# Changing an antibody Fv against a DNA binding HTH domain-containing protein

The target is a DNA binding HTH domain-containing protein from unclassified Deltaproteobacteria.

Target sequence: MDSGKTYASAKALERCVSDCEKTVIIHALRRTKGDTTMAAQMLGTTKRSLAGKIHKYEIDCTQFESE

Starting Fv, numbered sequentially along each chain: VH: EVQLLESGGGLVQPGGSLRLSCAASGFIIRYAIMSWVRQAPGKGLEWVSAIRGRSGRTYYADSVKGRFTISRDNSKNTLYLQMNSLRDEDTAVYYCAKLAKGANGYWASDWGQGTLVTVSS VL: DIQMTQSPSSLSASVGDRVTITCQASQDIDFNLNWYQQRPGKAPKLLIFEADFLKTGVPSRFSGSGSGTDFTFTISSLQPEDIATYYCQQVDGYSMTFGQGTKLEIK

All structures and binding changes described here are computed predictions, not laboratory measurements.

## Around the target's His55

Our model estimates that changing VL phenylalanine 49 to tryptophan and VL phenylalanine 53 to methionine greatly diminishes binding. In the parent, the best design so far, both rings rest against the target's His55, and VL Phe49 also meets Glu58 (residues without VH or VL are the target's). The mutant has no reliable docking, so neither change can be singled out.

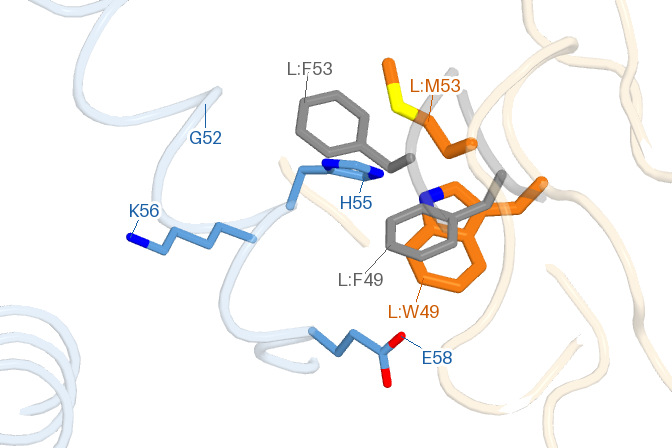
VL Phe49Trp and Phe53Met near His55 and Glu58, with old side chains gray, new ones orange and target residues blue. In every panel, a dashed line is a polar contact in that particular model; some don't hold up in repeat predictions, and the text doesn't count them.

The binder is next changed by VH glycine 102 to glutamate and VL lysine 55 to arginine. The predicted result is severely impaired binding. VH Gly102 grazes Ile54, His55, Ile59 and Cys61, while VL Lys55 forms a salt bridge with Glu58. Arginine keeps that charge, whereas glutamate may suit the largely nonpolar patch poorly, but no dependable pose emerges to check this.

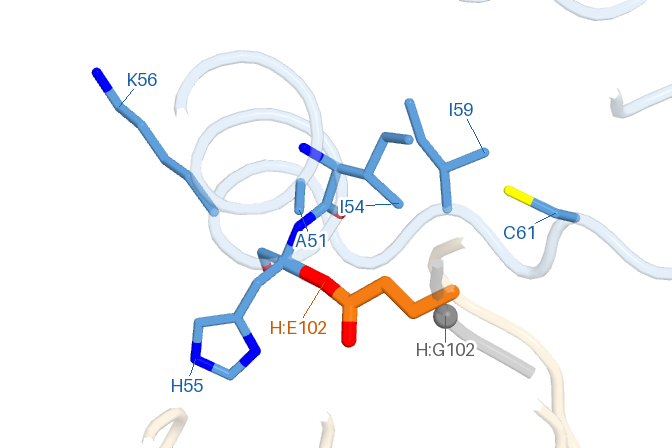
VH Gly102Glu near Ile54, His55, Ile59 and Cys61.

If VH isoleucine 33 becomes asparagine and VH alanine 103 becomes leucine, the binder is expected to bind far worse. VH Ile33 lies against Thr62, and VH Ala103 touches Ala51 while its backbone hydrogen-bonds to His55. The mutant cannot be placed with confidence; lost nonpolar contact or crowding could be responsible.

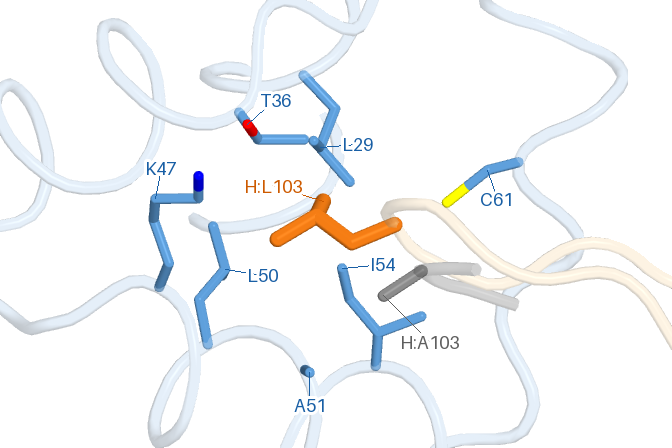
VH Ala103Leu near Thr36, Lys47, Ala51 and Ile54.

Our model estimates that VH alanine 103 to proline, with VL phenylalanine 53 to methionine, sharply reduces binding. Again the docking is uncertain. Proline restricts the loop and lacks a backbone NH, and methionine removes a ring from His55, so either could matter.

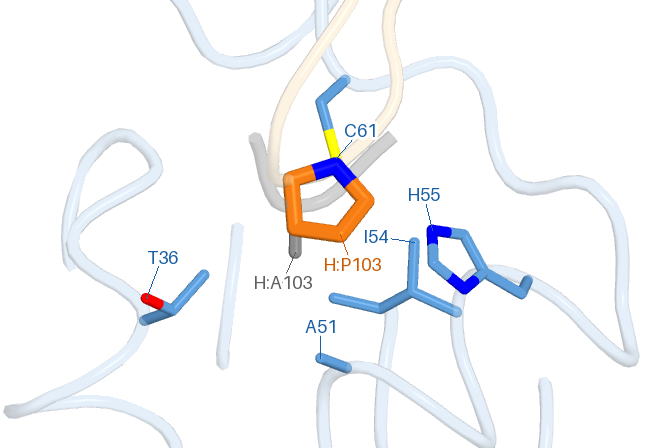
VH Ala103Pro near Ala51, Ile54 and His55.

## CDR-H3 and its neighbours

The next mutant changes VH glycine 53 to leucine and VH asparagine 104 to tyrosine. What follows in the model is a large enhancement of binding, and this becomes the parent. VH Asn104 has no stable contact, but tyrosine spreads over Lys47, Arg48 and Ala51 and hydrogen-bonds to the Arg48 backbone. An aromatic ring suits the long hydrocarbon stems of lysine and arginine. VH position 53 makes no lasting contact either way, although an indirect contribution remains possible.

The pose also shifts. VH Lys101 gains a salt bridge with Glu65, the VH Ala103 backbone switches from His55 to Thr36, and VH Arg30 loses its salt bridge with Glu67.

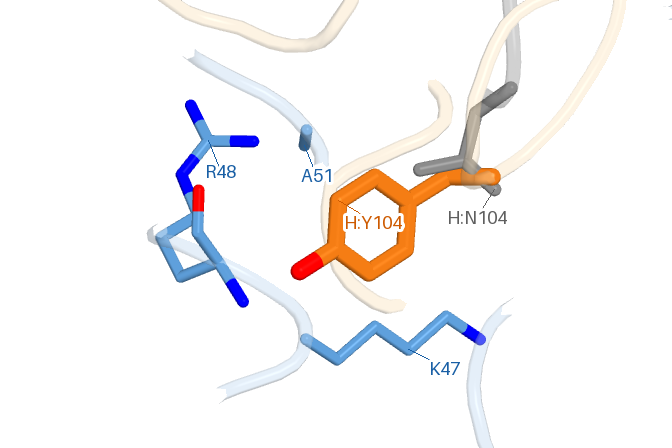
VH Asn104Tyr with Lys47, Arg48 and Ala51.

If VH lysine 101 becomes arginine and VL phenylalanine 31 becomes tyrosine, the binder is predicted to bind better, and both changes are kept. Arginine preserves the Glu65 salt bridge and the backbone bonds to Asp60 and Cys61. It gives up packing against Thr62 but adds a hydrogen bond to the Gly34 backbone, plausibly because its broad guanidinium group can serve several partners. VL Tyr31 rests on Arg48 as phenylalanine does.

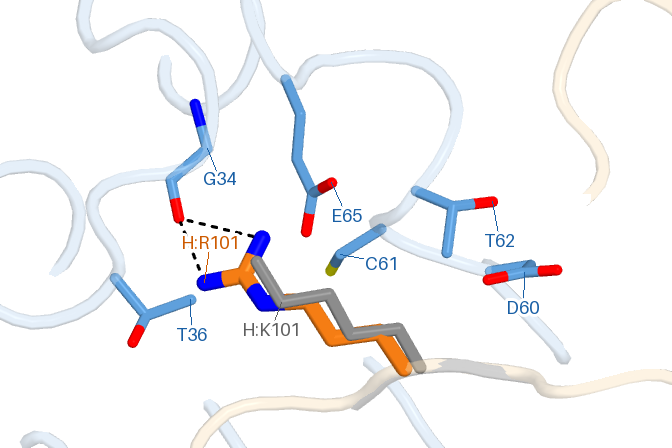
VH Lys101Arg with Gly34, Asp60, Cys61 and Glu65.

Our model estimates that VH serine 55 to glycine, with VH glycine 102 to asparagine, diminishes binding. VH position 55 only brushes Glu67 in either form. VH Asn102 fills space beside Ala51 and Ile54 and bonds to the Ala51 backbone, but VH Tyr104 loses Ala51 and VH Tyr31 loses Gln63. The new contacts apparently fail to repay the rearrangement.

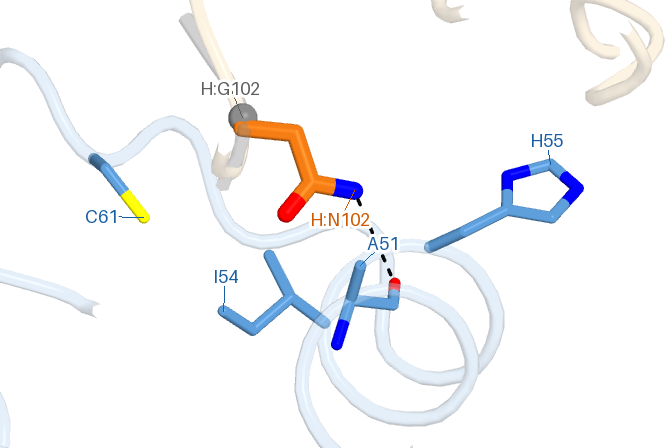
VH Gly102Asn with Ala51, Ile54 and His55.

Another mutant pairs VH glycine 102 to asparagine with VL glycine 93 to asparagine. The computed consequence is a large impairment of binding. VH Asn102 makes the same contacts as before, VH Tyr31 again leaves Gln63, and VL position 93 never settles on the target. The contacts do not explain so large a drop.

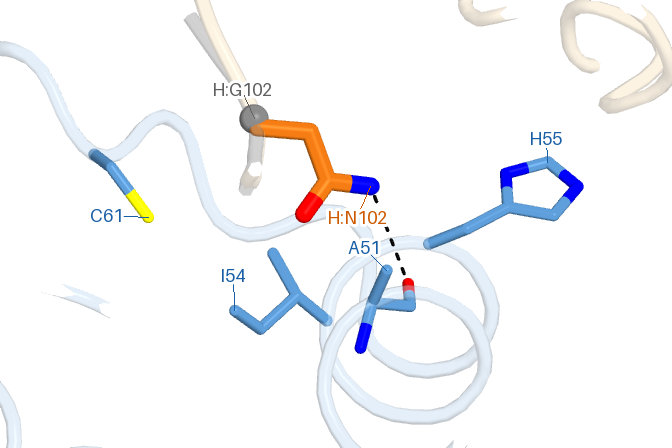
VH Gly102Asn beside Ala51, Ile54 and Cys61.

If VH serine 55 becomes glycine, VH glycine 102 becomes asparagine and VH tryptophan 107 becomes histidine, the binder is expected to bind better. This mutant becomes the parent. VH Asn102 now bonds to the backbones of both Ala51 and His55 and lies against Ile54 and His55. The VH Gly55 backbone reaches Glu67 and the VL Leu54 backbone reaches His55, although VH Tyr104 loses its hydrogen bond.

The first two changes lower predicted binding without the third, so VH His107 makes the difference in this combination. It has no stable target contact, which suggests that it helps by letting the loop settle differently.

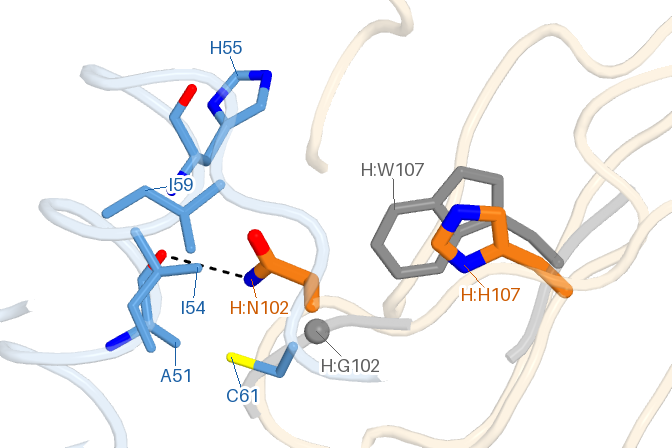
VH Gly102Asn and Trp107His, shown with Ala51, Ile54 and His55.

## The acidic tail and the helix face

Our model estimates that VH arginine 52 to serine, VH leucine 53 to glutamine and VL tyrosine 31 to tryptophan together leave binding about the same, so the parent stays. The VH Arg52 salt bridge with Glu65 disappears, but serine bonds to Glu67, and glutamine bonds to Glu65 and the Thr62 backbone. VL Trp31 still covers Arg48. Neutral hydrogen bonds seem able to compensate along this acidic tail.

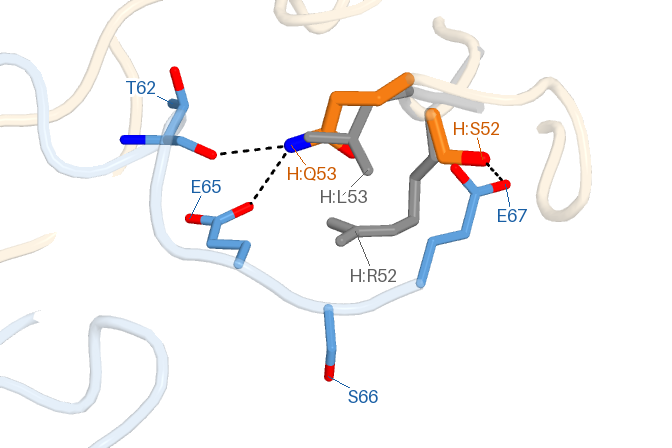
VH Leu53Gln and Arg52Ser with Thr62, Glu65 and Glu67.

The binder is then changed by VH alanine 103 to isoleucine and VL phenylalanine 49 to tyrosine. Severely impaired binding is the prediction. Isoleucine extends the packing to Lys47, Leu50 and Ile54, and tyrosine adds a hydrogen bond to His55. However, the backbone bond from VH position 103 to Thr36 vanishes, and VH Asn102 loses His55. Extra bulk may unseat the loop, a reading consistent with the leucine and proline mutants.

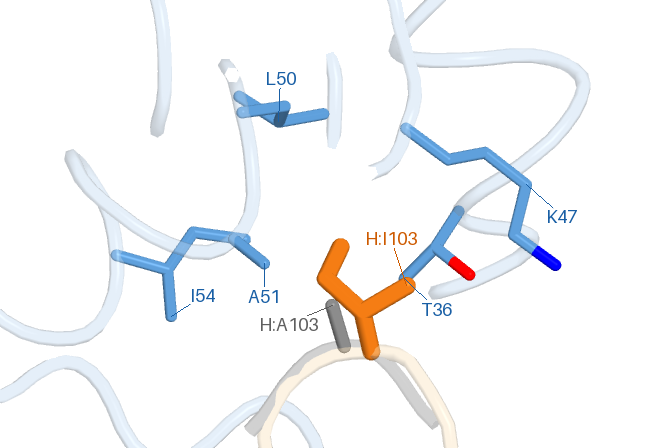
VH Ala103Ile with Thr36, Lys47, Leu50 and Ile54.

If VH arginine 52 becomes valine, VH arginine 101 becomes glycine and VL phenylalanine 49 becomes tyrosine, the modelled binder binds far worse. Both salt bridges to Glu65 go, along with the bond to Gly34. VH Gly101 keeps the backbone bonds and VL Tyr49 again bonds to His55, but neither appears to make up for the lost charges.

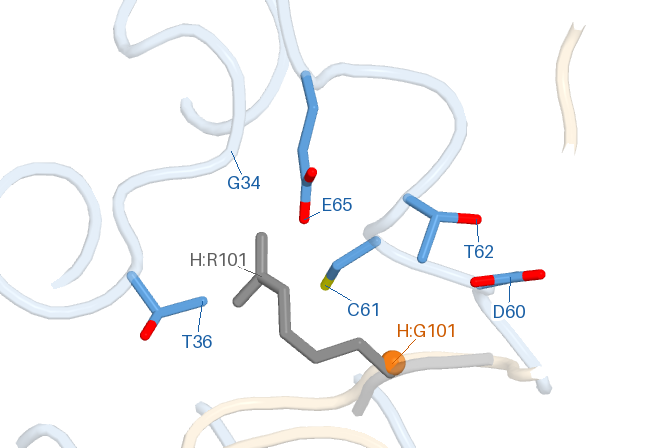
VH Arg101Gly with Gly34, Asp60, Cys61 and Glu65.

Our model estimates that VL aspartate 52 to glutamate, with VL phenylalanine 53 to leucine, hardly alters binding, and neither is kept. The longer acid retains the salt bridge with Arg48 and adds packing there. Leucine keeps His55 but gives up Arg48, Ala51 and Gly52, so the ring's full coverage seems dispensable in this pairing.

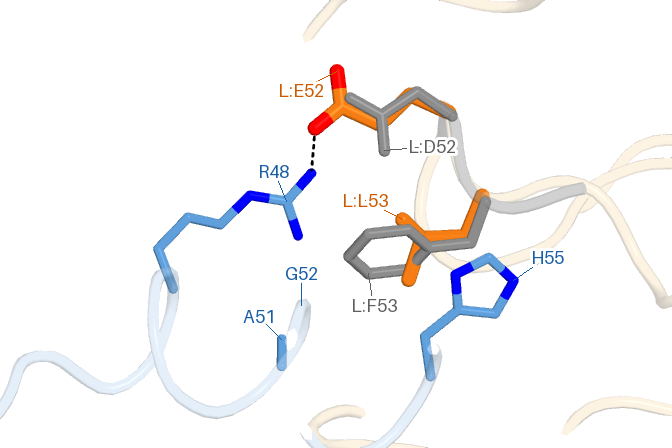
VL Phe53Leu and Asp52Glu with Arg48, Ala51, Gly52 and His55.

The following mutant changes VH leucine 53 to isoleucine and VH arginine 54 to serine. The model shows no net effect on binding, and the parent stands. Isoleucine skims the tail much as leucine does. Serine drops arginine's contacts with Glu65 and Glu67, and the VH Arg52 salt bridge also goes. These tail contacts may contribute little, perhaps because the chain end is flexible.

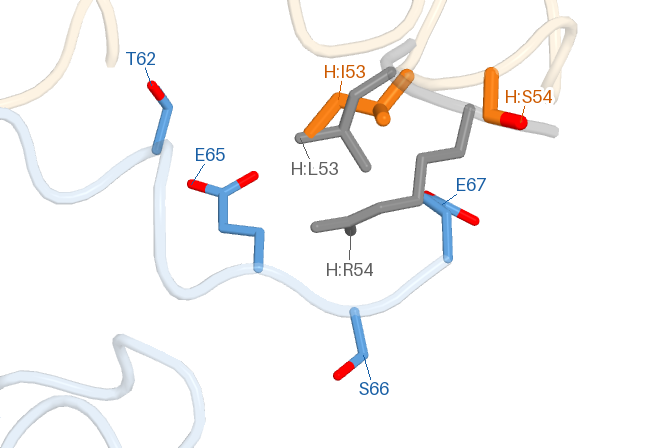
VH Leu53Ile and Arg54Ser near Glu65, Ser66 and Glu67.

If VH arginine 54 becomes threonine and VL phenylalanine 49 becomes threonine, the binder is predicted to bind worse. VH Thr54 retains Glu67 but loses the Glu65 backbone. VL Thr49 scarcely reaches His55, and VH Asn102 loses both backbone partners. Since serine is tolerated at VH position 54, the missing VL ring is the likelier cause.

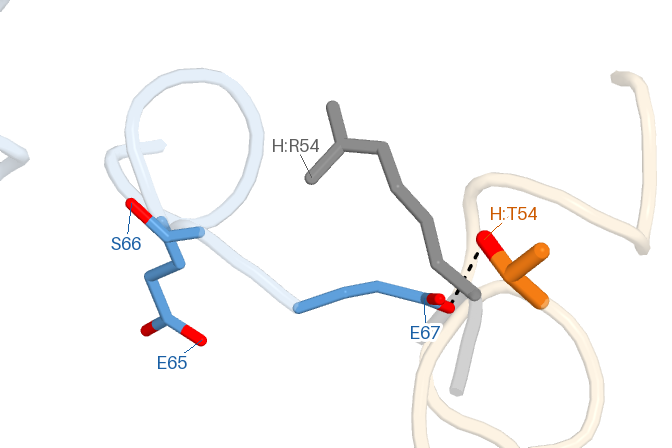
VH Arg54Thr near Glu65, Ser66 and Glu67.

## From Arg48 to Cys61

Our model estimates that VL aspartate 52 to glutamate, with VL phenylalanine 53 to tyrosine, leaves binding essentially unchanged, so the parent is retained. Glutamate again pairs with Arg48. Tyrosine keeps the ring's packing and adds a hydrogen bond to the Gly52 backbone, which may merely replace a bond to water.

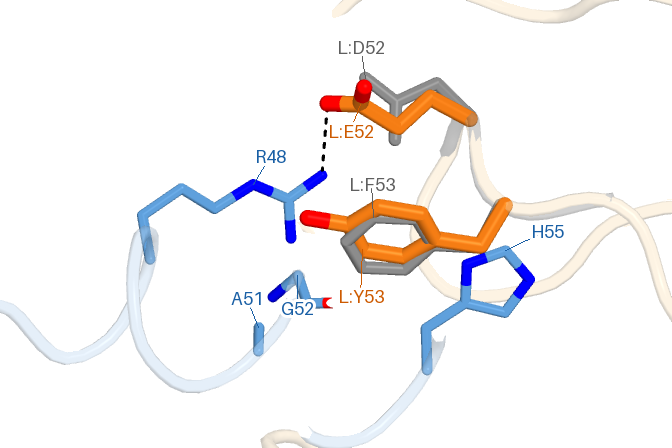
VL Phe53Tyr and Asp52Glu with Arg48, Gly52 and His55.

The binder is changed by VH asparagine 102 to threonine, VL tyrosine 31 to threonine and VL phenylalanine 53 to leucine. The expected result is a steep loss of binding. VH Thr102 loses the helix contacts and only grazes Cys61, VL Thr31 leaves Arg48, and VL Leu53 hardly reaches His55. Arg48 also loses VH Tyr104, VL Glu50 and VL Asp52. The smaller side chains together seem to release the helix, despite new VH contacts with Gln63.

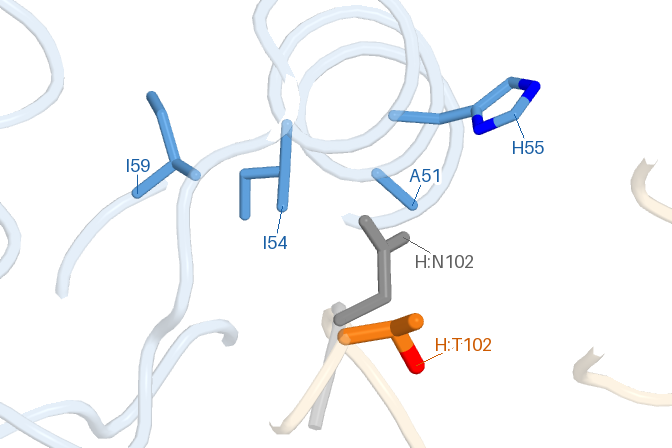
VH Asn102Thr near Ala51, Ile54 and His55.

If VH arginine 101 returns to lysine and VH asparagine 102 returns to glycine, the binder is expected to bind worse. Lysine keeps the Glu65 salt bridge but misses Gly34, and glycine gives up Ala51, Ile54 and His55. This supports the value of the pair without separating their contributions.

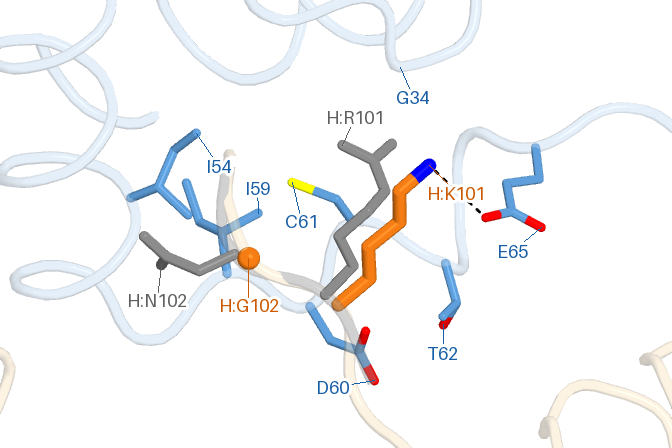
VH Arg101Lys and Asn102Gly near Gly34, Ile54, Cys61 and Glu65.

## What this target wants

The best design carries VH Leu53, Gly55, Arg101, Asn102, Tyr104 and His107, plus VL Tyr31. It has a confidently modelled interface and is predicted to bind far better than the start.

Final Fv: VH: EVQLLESGGGLVQPGGSLRLSCAASGFIIRYAIMSWVRQAPGKGLEWVSAIRLRGGRTYYADSVKGRFTISRDNSKNTLYLQMNSLRDEDTAVYYCAKLARNAYGYHASDWGQGTLVTVSS VL: DIQMTQSPSSLSASVGDRVTITCQASQDIDYNLNWYQQRPGKAPKLLIFEADFLKTGVPSRFSGSGSGTDFTFTISSLQPEDIATYYCQQVDGYSMTFGQGTKLEIK

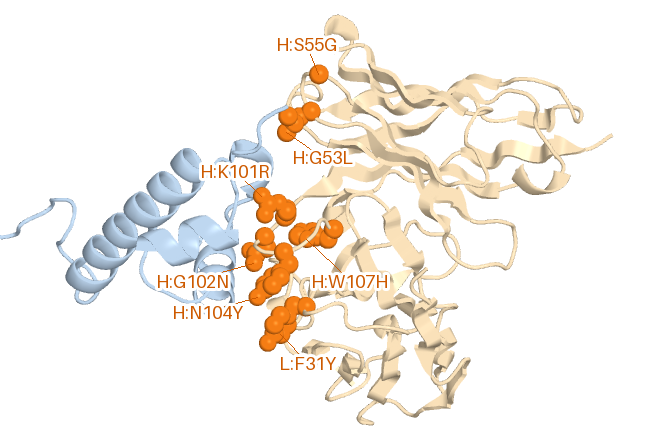
The whole final complex, with the target pale blue, the binder pale orange and side chains that differ from the start as orange spheres.

The predictions favor an interface centred on CDR-H3. VH position 101 suits arginine, linking Gly34 and Glu65 while its backbone holds Asp60 and Cys61, and VH Lys98 also pairs with Asp60. VH position 102 suits asparagine against the helix backbone, though only mutants with VH His107 show a benefit. VH position 103 is best left as alanine, with tyrosine at VH position 104 covering Lys47 and Arg48.

In VL, the model favors an aromatic at position 31 and an acid at position 52 for Arg48. Around His55 it favors phenylalanine at position 49, while position 53 accepts phenylalanine, tyrosine or, in one pairing, leucine. CDR-H2 tolerates more variety along the acidic tail.

Although they come from combined changes, the predictions argue against enlarging VH Ala103, placing an acid at VH position 102, replacing VL Phe49, stripping both arginines from Glu65, or shrinking several helix contacts at once.